The target is a DUF559 domain-containing protein from Nocardioides. Its binding site spans helices, strands and loops, mixing many arginines and aspartates with a few nonpolar patches.

Target sequence: MLTALVDDLENGTHSVLEHGYPDRVLRPHGLPEPTSQQVVVSESGRQYRDVAHADVDLHVELDGRLHDEAEARDDDADRDLDDLARGLVTPRLRYRQVFTTPCRTASRLAVLFRARGWTGTPHSCGRPGCEDWGSKS

Starting antibody Fv: VH: EVQLVESGGGLVQPKGSLKLSCAASGFKFQHRSMNWVRQAPGKGLEWVARILSEAFDLVTYYADSVKDRFTISRDDSQSMLYLQMNNLKTEDTAMYYCVRDDFSYWGQGTSVTVSS VL: DIQMTQSPASLSASVGETVTITCRASGNIRERVAWFQQKQGKSPQLLVYNAFRLADGVPSRFSGSGSGTQYSLKINSLQPEDFGSYYCQHYYDDPLTFGGGTKLEIK

Backbone model:
């Protein structure tokens, strides 16, 4: 029963990430929609959502894990976003990156989308605190 | 279809120089970081160098074993990757592979032999 | 610099057996690990990336696992085409490094 409840919570987080990523990170900032999403499950039960942006040959990993290492995993995800300038090709995002800091996430992803030939123009979503799009170095 | 084709290998004396080339096709080369990886005869794989795309300022990275002797470079207009190898040593003898940043595509390799 | 210690250096096994190859990183590499297969006389081929993600076209009998500093590649029900050399690699930070390799031979 407790294991099933934990699985339900993790599945719910994956479901909100599936819609939250395009709704909070991509669309409000003028970034391109994904071409596909797929849940990947390892033999150990580790799972994530593989999001493809096929036009720019980019994959994004959405991770819904809820256990005791949540802060460390969010720090790993933030490190991945910062590493996009160094050519990291598969960033990992969690609940914090999608729902708590969507503007920071969008800013970092826009760098990689444009580096991969995306010709659109990203923008702030207009909310207070959504700034620094032109000051990224 | 993605293709990476190395050339320029050969026999060279110690302290000599050689420049390797890699012709890329089937993808947008200018958008990708690129690597050189080598394998000495009967030995394992050794990463040699990496160059980022122009969007990331063409930053270069080198293994300690080749630092200050090898220079990685690229010509995006020709879709070419290069490795200039100077002050060559016998331990540089290897098959040299051109590899894309995701490591999904490897060339067939070009052989370099450094001996008297 | 992060070093990858791969074991065993060689392994003999029969078709149908299950084998496991391990790599230990000298520091936390946050699952930025790839595994490669190299058949004699050929270029390496990517099997697994991000510690557990199968590359396109790789049979499901291959699987990767691990976290932090300890990682493994498992091959279930070995097939004749699986014999060759295997390498782990981290891509967490520069310089990138490979493990020393594992030669998998038919018993």
């Amino acid at each position: 029963m407790l294991t099933a409840l934990v699985d339900d919570l993790e599945n719910g987080t994956h479901s909100v990430l599936e819609h939250g990523y395009p709704d909070r990170v991509l669309r409000p900032h003028g970034l391109p929609e994904p071409t596909s999403q797929q849940v990947v499950v390892s033999e150990s039960g580790r799972q994530y959502r593989d999001v493809a942006h096929a036009d720019v040959d980019l994959h994004v990993e959405l991770d819904g894990r809820l256990h005791d290492e949540a802060e460390a995993r969010d720090d790993d995800a933030d490190r991945d976003l910062d590493d996009l300038a160094r050519g990291l090709v598969t960033p990992r995002l969690r609940y914090r990156q999608v729902f708590t800091t969507p503007c920071r996430t969008a800013s970092r992803l826009a760098v990689l989308f444009r580096a991969r030939g995306w010709t659109g123009t990203p923008h702030s979503c207009g909310r207070p605190g959504c700034e620094d799009w032109g000051s990224k170095s | 279809e993605v293709q990476l084709v190395e050339s320029g290998g050969g026999l060279v004396q110690p302290k000599g120089s050689l420049k390797l080339s890699c012709a890329a096709s089937g993808f947008k080369f200018q958008h990708r970081s690129m690597n050189w990886v080598r394998q000495a005869p009967g030995k394992g794989l050794e990463w040699v160098a990496r160059i980022l795309s122009e969007a990331f300022d063409l930053v270069t990275y080198y293994a300690d074993s080749v630092k200050d002797r090898f220079t990685i470079s690229r010509d995006d207009s020709q879709s070419m990757l290069y490795l200039q190898m100077n002050n060559l040593k016998t331990e540089d003898t290897a098959m040299y592979y051109c590899v894309r940043d995701d490591f999904s595509y490897w060339g067939q390799g070009t052989s370099v032999t450094v001996s008297s | 610099d992060i070093q990858m210690t791969q074991s065993p250096a060689s392994l003999s096994a029969s078709v149908g057996e299950t084998v496991t190859i391990t790599c230990r990183a000298s520091g936390n590499i946050r699952e930025r690990v790839a595994w490669f297969q190299q058949k004699q006389g050929k270029s390496p081929q990517l099997l697994v990336y991000n510690a557990f993600r199968l590359a396109d076209g790789v049979p499901s009998r291959f699987s990767g696992s691990g976290s932090g500093t300890q990682y493994s590649l498992k091959i279930n029900s070995l097939q004749p085409e699986d014999f060759g050399s295997y390498y782990c690699q981290h891509y967490y930070d520069d310089p990138l490094t490979f493990g020393g390799g594992t030669k998998l031979e038919i018993k």

All structures and effects here come from computation, not from experiment. Binder residues are marked HC (heavy chain) or LC (light chain), and unmarked numbered residues belong to the target. Numbering runs sequentially along each chain rather than following an antibody scheme.

## Candidate 1

What does LC p.Tyr92Glu, in CDR-L3, do to the starting design?

Prediction: The modelled interface improves, and this becomes the working design. The tyrosine hydrogen-bonds to Arg79 and packs against it, whereas the glutamate only grazes Arg86. An acid may suit this arginine-rich area, but the direct contacts do not explain the gain.

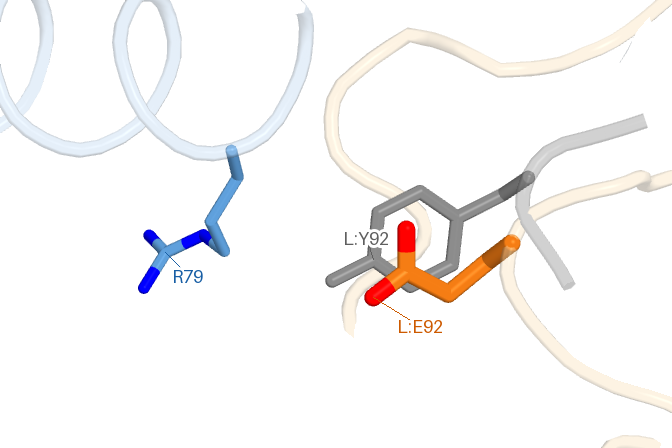
LC p.Tyr92Glu beside Arg79, with the old side chain gray, the new one orange and target residues blue. These views use one predicted model apiece and draw its polar contacts as dashes; the discussion ignores those that don't recur across predictions.

## Candidate 2

How does HC p.Ala55Ser fare together with LC p.Arg30Gly, p.Arg32Lys and p.Asp94Asn?

Prediction: A loss, so the working design stands. The three LC substitutions remove salt bridges to Asp76, Asp83 and Arg86, respectively, while HC Ser55 still rests against Ala115. Lost charge pairing is a plausible cause, though no single substitution can be blamed.

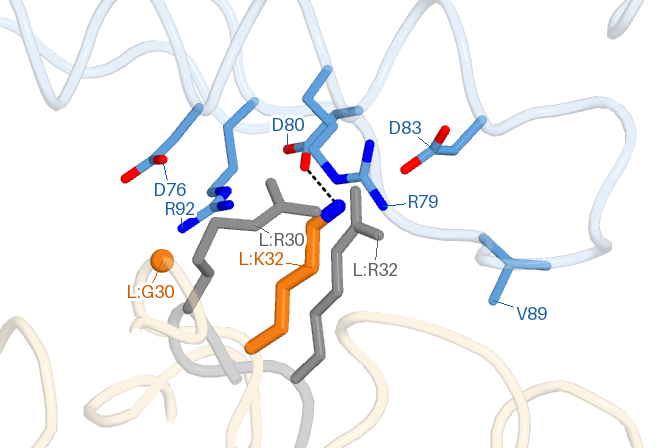
LC p.Arg32Lys and p.Arg30Gly near Asp76, Asp80, Asp83 and Arg92.

## Candidate 3

What follows from HC p.His31Gln and p.Ser33Tyr in CDR-H1?

Prediction: Modelled affinity falls, and both are dropped. The glutamine stays against Arg116 but loses histidine's hydrogen bond to that backbone and its contact with Gly117. The tyrosine covers Ala85, Arg86 and Gly87, where serine only brushes Ala85, so added contact does not guarantee a gain.

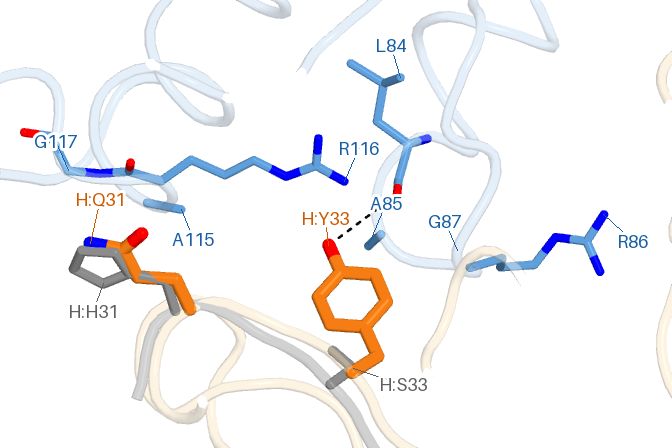
HC p.His31Gln and p.Ser33Tyr with Ala85, Arg86, Arg116 and Gly117.

## Candidate 4

What if HC p.Phe103Met joins LC p.Tyr49Arg, p.Asn50Leu and p.Tyr91Asp?

Prediction: The modelled interface holds about level, and none is kept. HC position 103 and LC framework position 49 stop packing against Leu88. LC Leu50 trades a hydrogen bond to Thr90 for packing against Thr90 and Arg92, while LC Asp91 loses Val89 but gains a backbone hydrogen bond to Arg86. These shifts may offset one another.

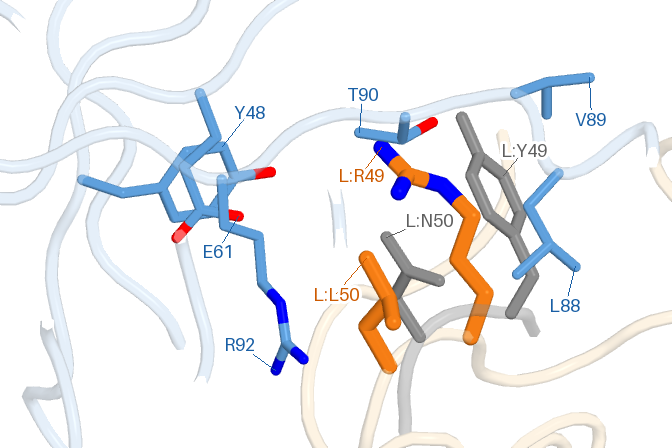
LC p.Asn50Leu and p.Tyr49Arg near Tyr48, Leu88, Thr90 and Arg92.

## Candidate 5

How does the interface respond to LC p.Arg30Asn in CDR-L1 and LC p.Arg53Tyr in CDR-L2?

Prediction: A large loss, and the pair is discarded. In the working design, LC Arg30 pairs with Asp76, while LC Arg53 pairs with Asp50 and hydrogen-bonds to His59. Removing both charges may be the cause, but the candidate cannot be placed reliably on the target, so its contacts are unknown.

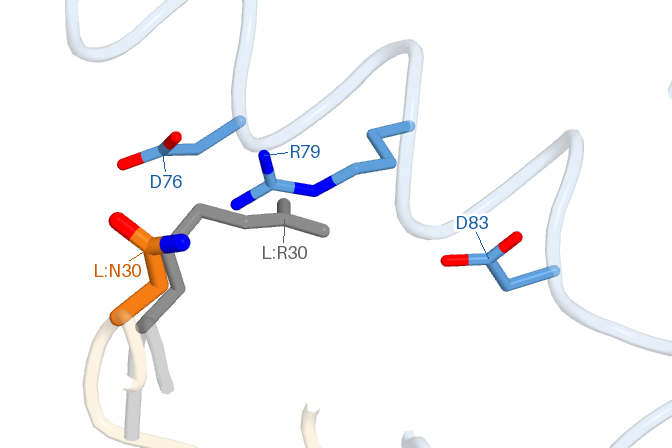
LC p.Arg30Asn with Asp76, Arg79 and Asp83.

## Candidate 6

What happens with HC p.Arg32Asn alone?

Prediction: The modelled interface deteriorates, so arginine stays. This CDR-H1 residue forms a salt bridge with Asp57, whereas the shorter, neutral asparagine finds no lasting partner. The bridge appears to outweigh any repulsion from nearby Arg116.

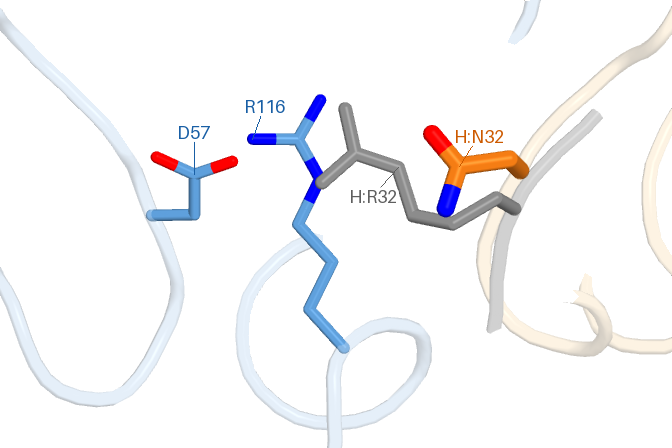
HC p.Arg32Asn beside Asp57 and Arg116.

## Candidate 7

Where does HC p.His31Tyr lead when combined with LC p.Val33Leu, p.Glu92Tyr and p.Asp93Thr?

Prediction: Expected affinity falls, and the set is rejected. HC Tyr31 keeps the packing against Arg116 and Gly117 without the hydrogen bond. LC Tyr92 returns to Arg79, LC position 93 loses a faint contact with Arg86, and LC position 33 has no stable contact either way. Undoing the earlier gain at LC position 92 may contribute.

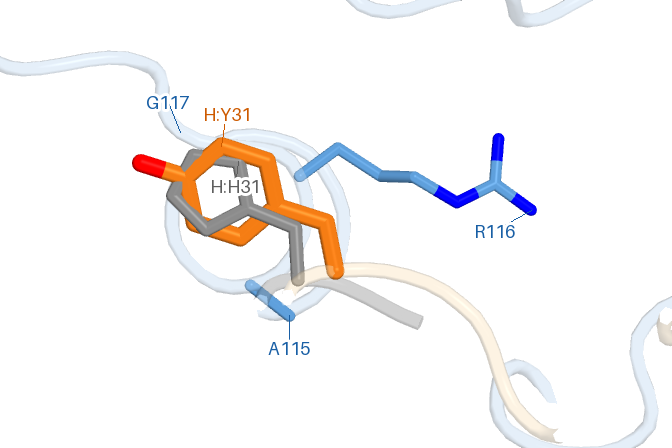
HC p.His31Tyr with Ala115, Arg116 and Gly117.

## Candidate 8

What comes of HC p.His31Gln, p.Phe56Trp and p.Asp102Glu plus LC p.Arg32Lys?

Prediction: A loss, leaving the working design unchanged. HC Gln31 again lacks the hydrogen bond to Arg116, and HC Trp56, in CDR-H2, misses Val111 in the nonpolar patch that phenylalanine covers. LC Lys32 pairs with Asp80 but no longer with Asp83. HC Glu102 avoids the like-charged Asp57, apparently without making up the difference.

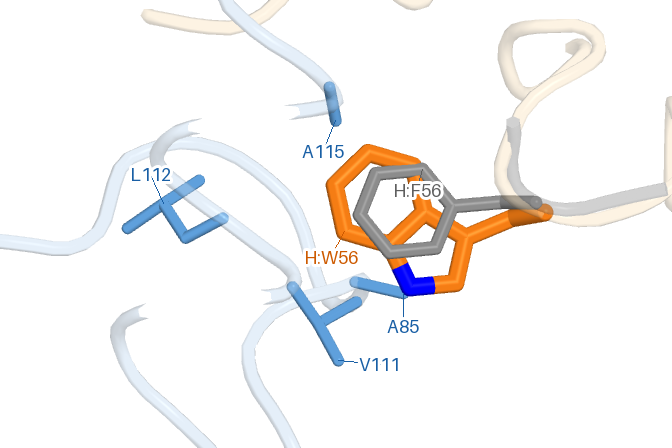
HC p.Phe56Trp with Ala85, Val111, Leu112 and Ala115.

## Candidate 9

How do HC p.His31Asn and LC p.Glu92Leu compare with the working design?

Prediction: The modelled interface deteriorates, and neither is retained. Asparagine preserves the hydrogen bond to Arg116 but loses Gly117. Leucine, like glutamate, only skims Arg86. Either the reduced packing or a nonpolar side chain among charges could be responsible.

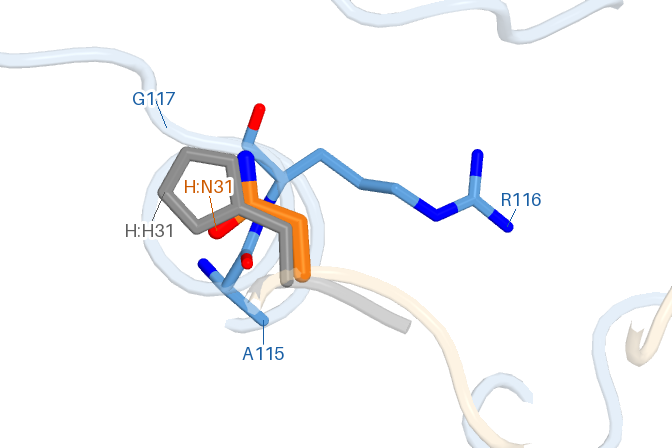
HC p.His31Asn with Ala115, Arg116 and Gly117.

## Candidate 10

What is the effect of HC p.Ser33Gly with LC p.Arg30His?

Prediction: Computed affinity rises, and both enter the working design. Histidine gives up the salt bridge to Asp76 but still packs there, and it gains a backbone hydrogen bond to Arg92. Removing arginine's charge from beside Arg79 and Arg92 may relieve repulsion, although glycine and asparagine remove it too, in combinations that lose. HC Gly33 sheds only a faint contact with Ala85, and its share of the gain is unknown.

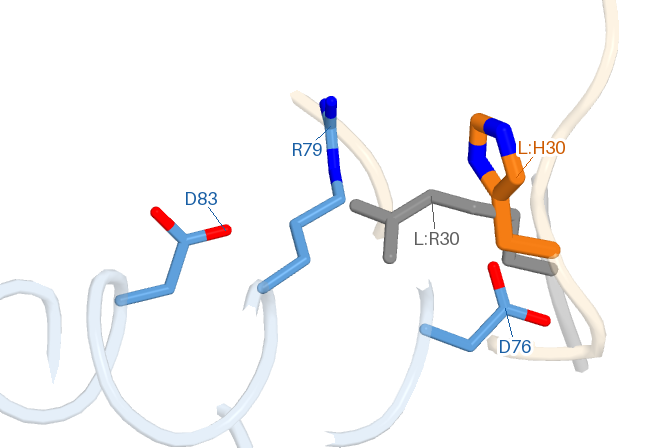
LC p.Arg30His with Asp76, Arg79 and Asp83.

## Candidate 11

What about HC p.Glu54Pro and p.Ser104Lys with LC p.Tyr49Ile and p.Glu92Gln?

Prediction: A gain, and all four are carried forward. LC Gln92 makes backbone hydrogen bonds to Arg79 and Arg86, which glutamate hardly reaches. LC position 49 stays marginal, and neither HC position has a stable target contact before or after. Elsewhere, HC Asp101 gains a backbone-to-backbone hydrogen bond with Leu88, and LC His30 a hydrogen bond to Asp76, suggesting a better overall fit.

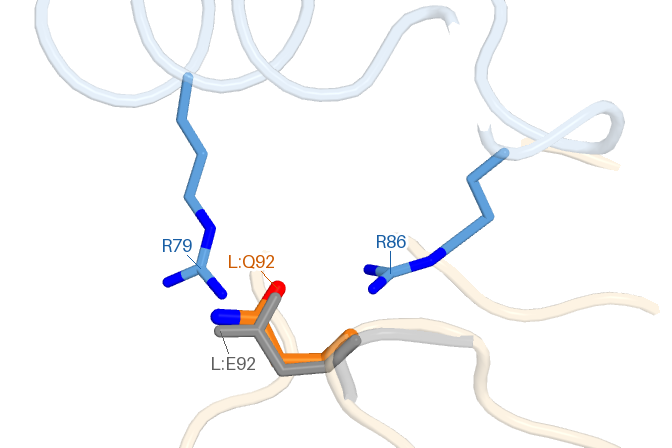
LC p.Glu92Gln beside Arg79 and Arg86.

## Candidate 12

What does HC p.His31Tyr do by itself?

Prediction: Modelled affinity is essentially unchanged, and histidine stays. Tyrosine loses the hydrogen bond to the Arg116 backbone but still lies against Arg116 and Gly117. Ring packing may therefore matter more than that bond, consistent with glutamine and asparagine both missing Gly117 in losing candidates.

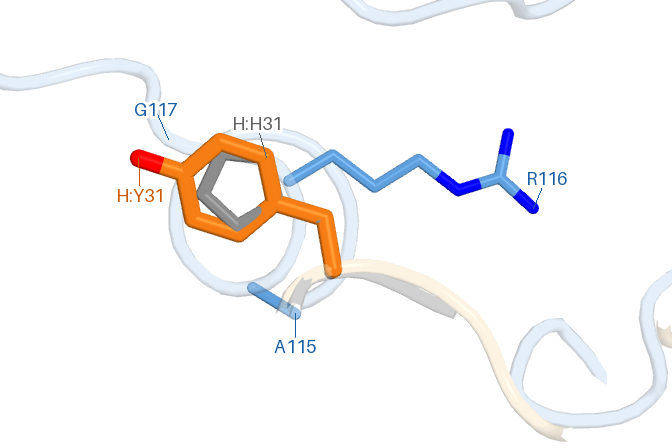
HC p.His31Tyr next to Ala115, Arg116 and Gly117.

## Candidate 13

How do HC p.Arg32Trp, p.Phe56Ser and p.Phe103Ser fare alongside LC p.Phe52Gln?

Prediction: The modelled interface deteriorates sharply, and all are dropped. HC Trp32 lies against Asp57 and Arg116 but cannot form arginine's salt bridge. HC Ser56 leaves Val111, Leu112 and Ala115, and HC Ser103 leaves Leu88. LC Gln52 retains little of phenylalanine's packing against Arg46, Tyr48 and Glu61. Stripping aromatic cover from several patches probably adds to the cost of the lost bridge.

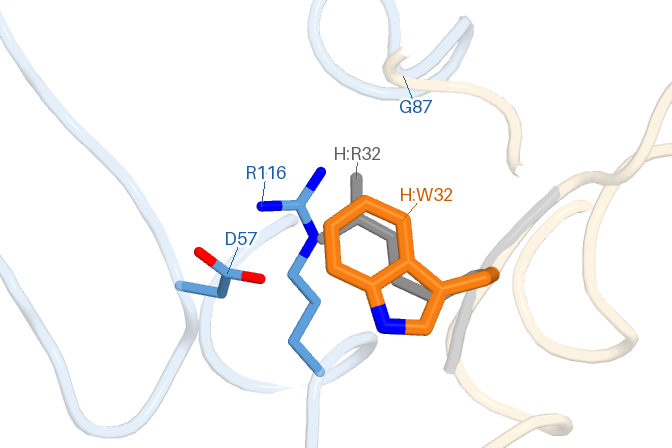
HC p.Arg32Trp with Asp57, Gly87 and Arg116.

## Candidate 14

What results from LC p.Arg32Lys and p.Asp94Phe?

Prediction: Expected affinity falls steeply, so neither is kept. Lysine preserves the bridges to Asp80 and Asp83 but not arginine's packing against Arg79 and Asp83. Phenylalanine replaces a salt bridge to Arg86 with packing, although LC Asp93 picks up that pairing. HC Asp101 and HC Phe103 also lose their hold on Leu88, so the disturbance seems to spread to CDR-H3.

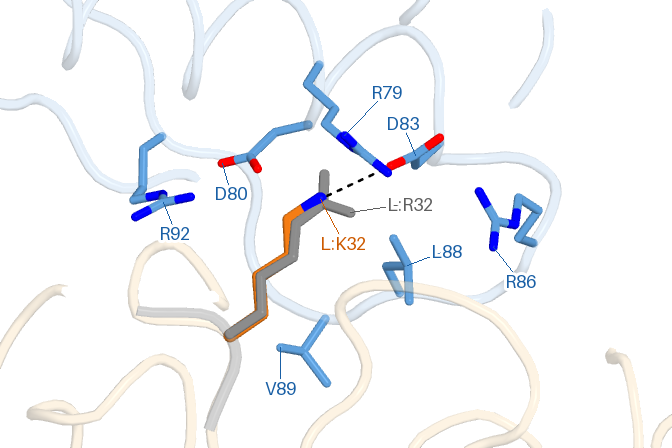
LC p.Arg32Lys among Arg79, Asp80, Asp83 and Arg86.

## Candidate 15

What if HC p.Asp101Tyr accompanies LC p.His30Trp, p.Glu31Tyr and p.Gln89Val?

Prediction: A large loss, and the working design stands. Beforehand, HC Asp101 engages Gly87 and Leu88, LC His30 hydrogen-bonds to Asp76, LC Glu31 pairs with Arg46 and Arg92, and LC Gln89 grazes Leu88. Bulky rings may disrupt this polar network, but the model gives no dependable arrangement in which to check.

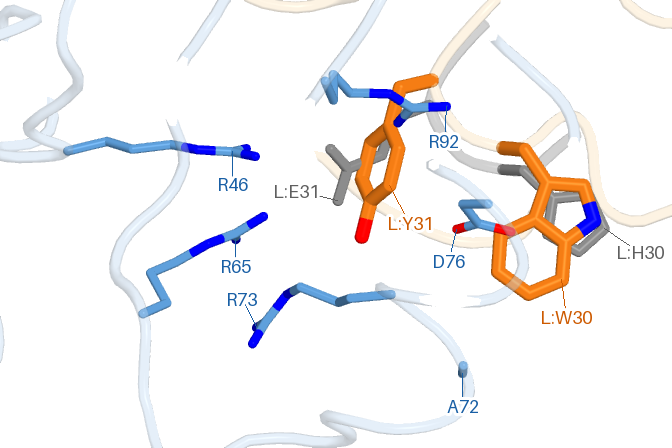
LC p.His30Trp and p.Glu31Tyr, laid onto the earlier design's pose, near Arg46, Asp76 and Arg92.

## What the target wants

The best design is candidate 11, with a large predicted gain over the start. It carries HC p.Ser33Gly, p.Glu54Pro and p.Ser104Lys, and LC p.Arg30His, p.Tyr49Ile and p.Tyr92Gln.

Final sequence: VH: EVQLVESGGGLVQPKGSLKLSCAASGFKFQHRGMNWVRQAPGKGLEWVARILSPAFDLVTYYADSVKDRFTISRDDSQSMLYLQMNNLKTEDTAMYYCVRDDFKYWGQGTSVTVSS VL: DIQMTQSPASLSASVGETVTITCRASGNIHERVAWFQQKQGKSPQLLVINAFRLADGVPSRFSGSGSGTQYSLKINSLQPEDFGSYYCQHYQDDPLTFGGGTKLEIK

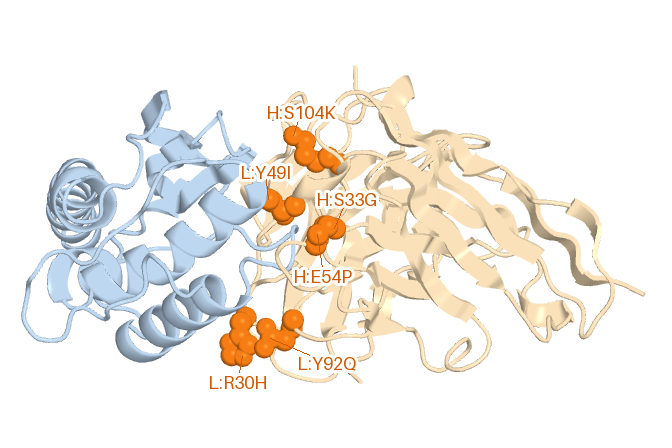
The final complex, with the target pale blue, the binder pale orange and side chains that differ from the start as orange spheres.

The predictions favor charges matched locally. Arginine suits HC position 32 against Asp57, LC position 32 against Asp80 and Asp83, and LC position 53 against Asp50. Acids suit LC position 31 against Arg46 and Arg92, and LC position 94 against Arg86. Of these, only HC Arg32 is tested alone.

They also favor rings for packing: HC Phe56 on the patch around Val111, HC Phe103 on Leu88, LC Phe52 on Tyr48, and histidine or tyrosine at HC position 31. Near Arg79, the favored combinations use the polar, largely neutral LC His30 and LC Gln92, while HC Asp101 pairs its backbone with that of Leu88.

The changes to avoid, judging mostly from combined substitutions, are removing several salt bridges at once, shortening LC Arg32 to lysine, replacing the interface phenylalanines with smaller polar residues, and crowding bulky aromatics into CDR-L1.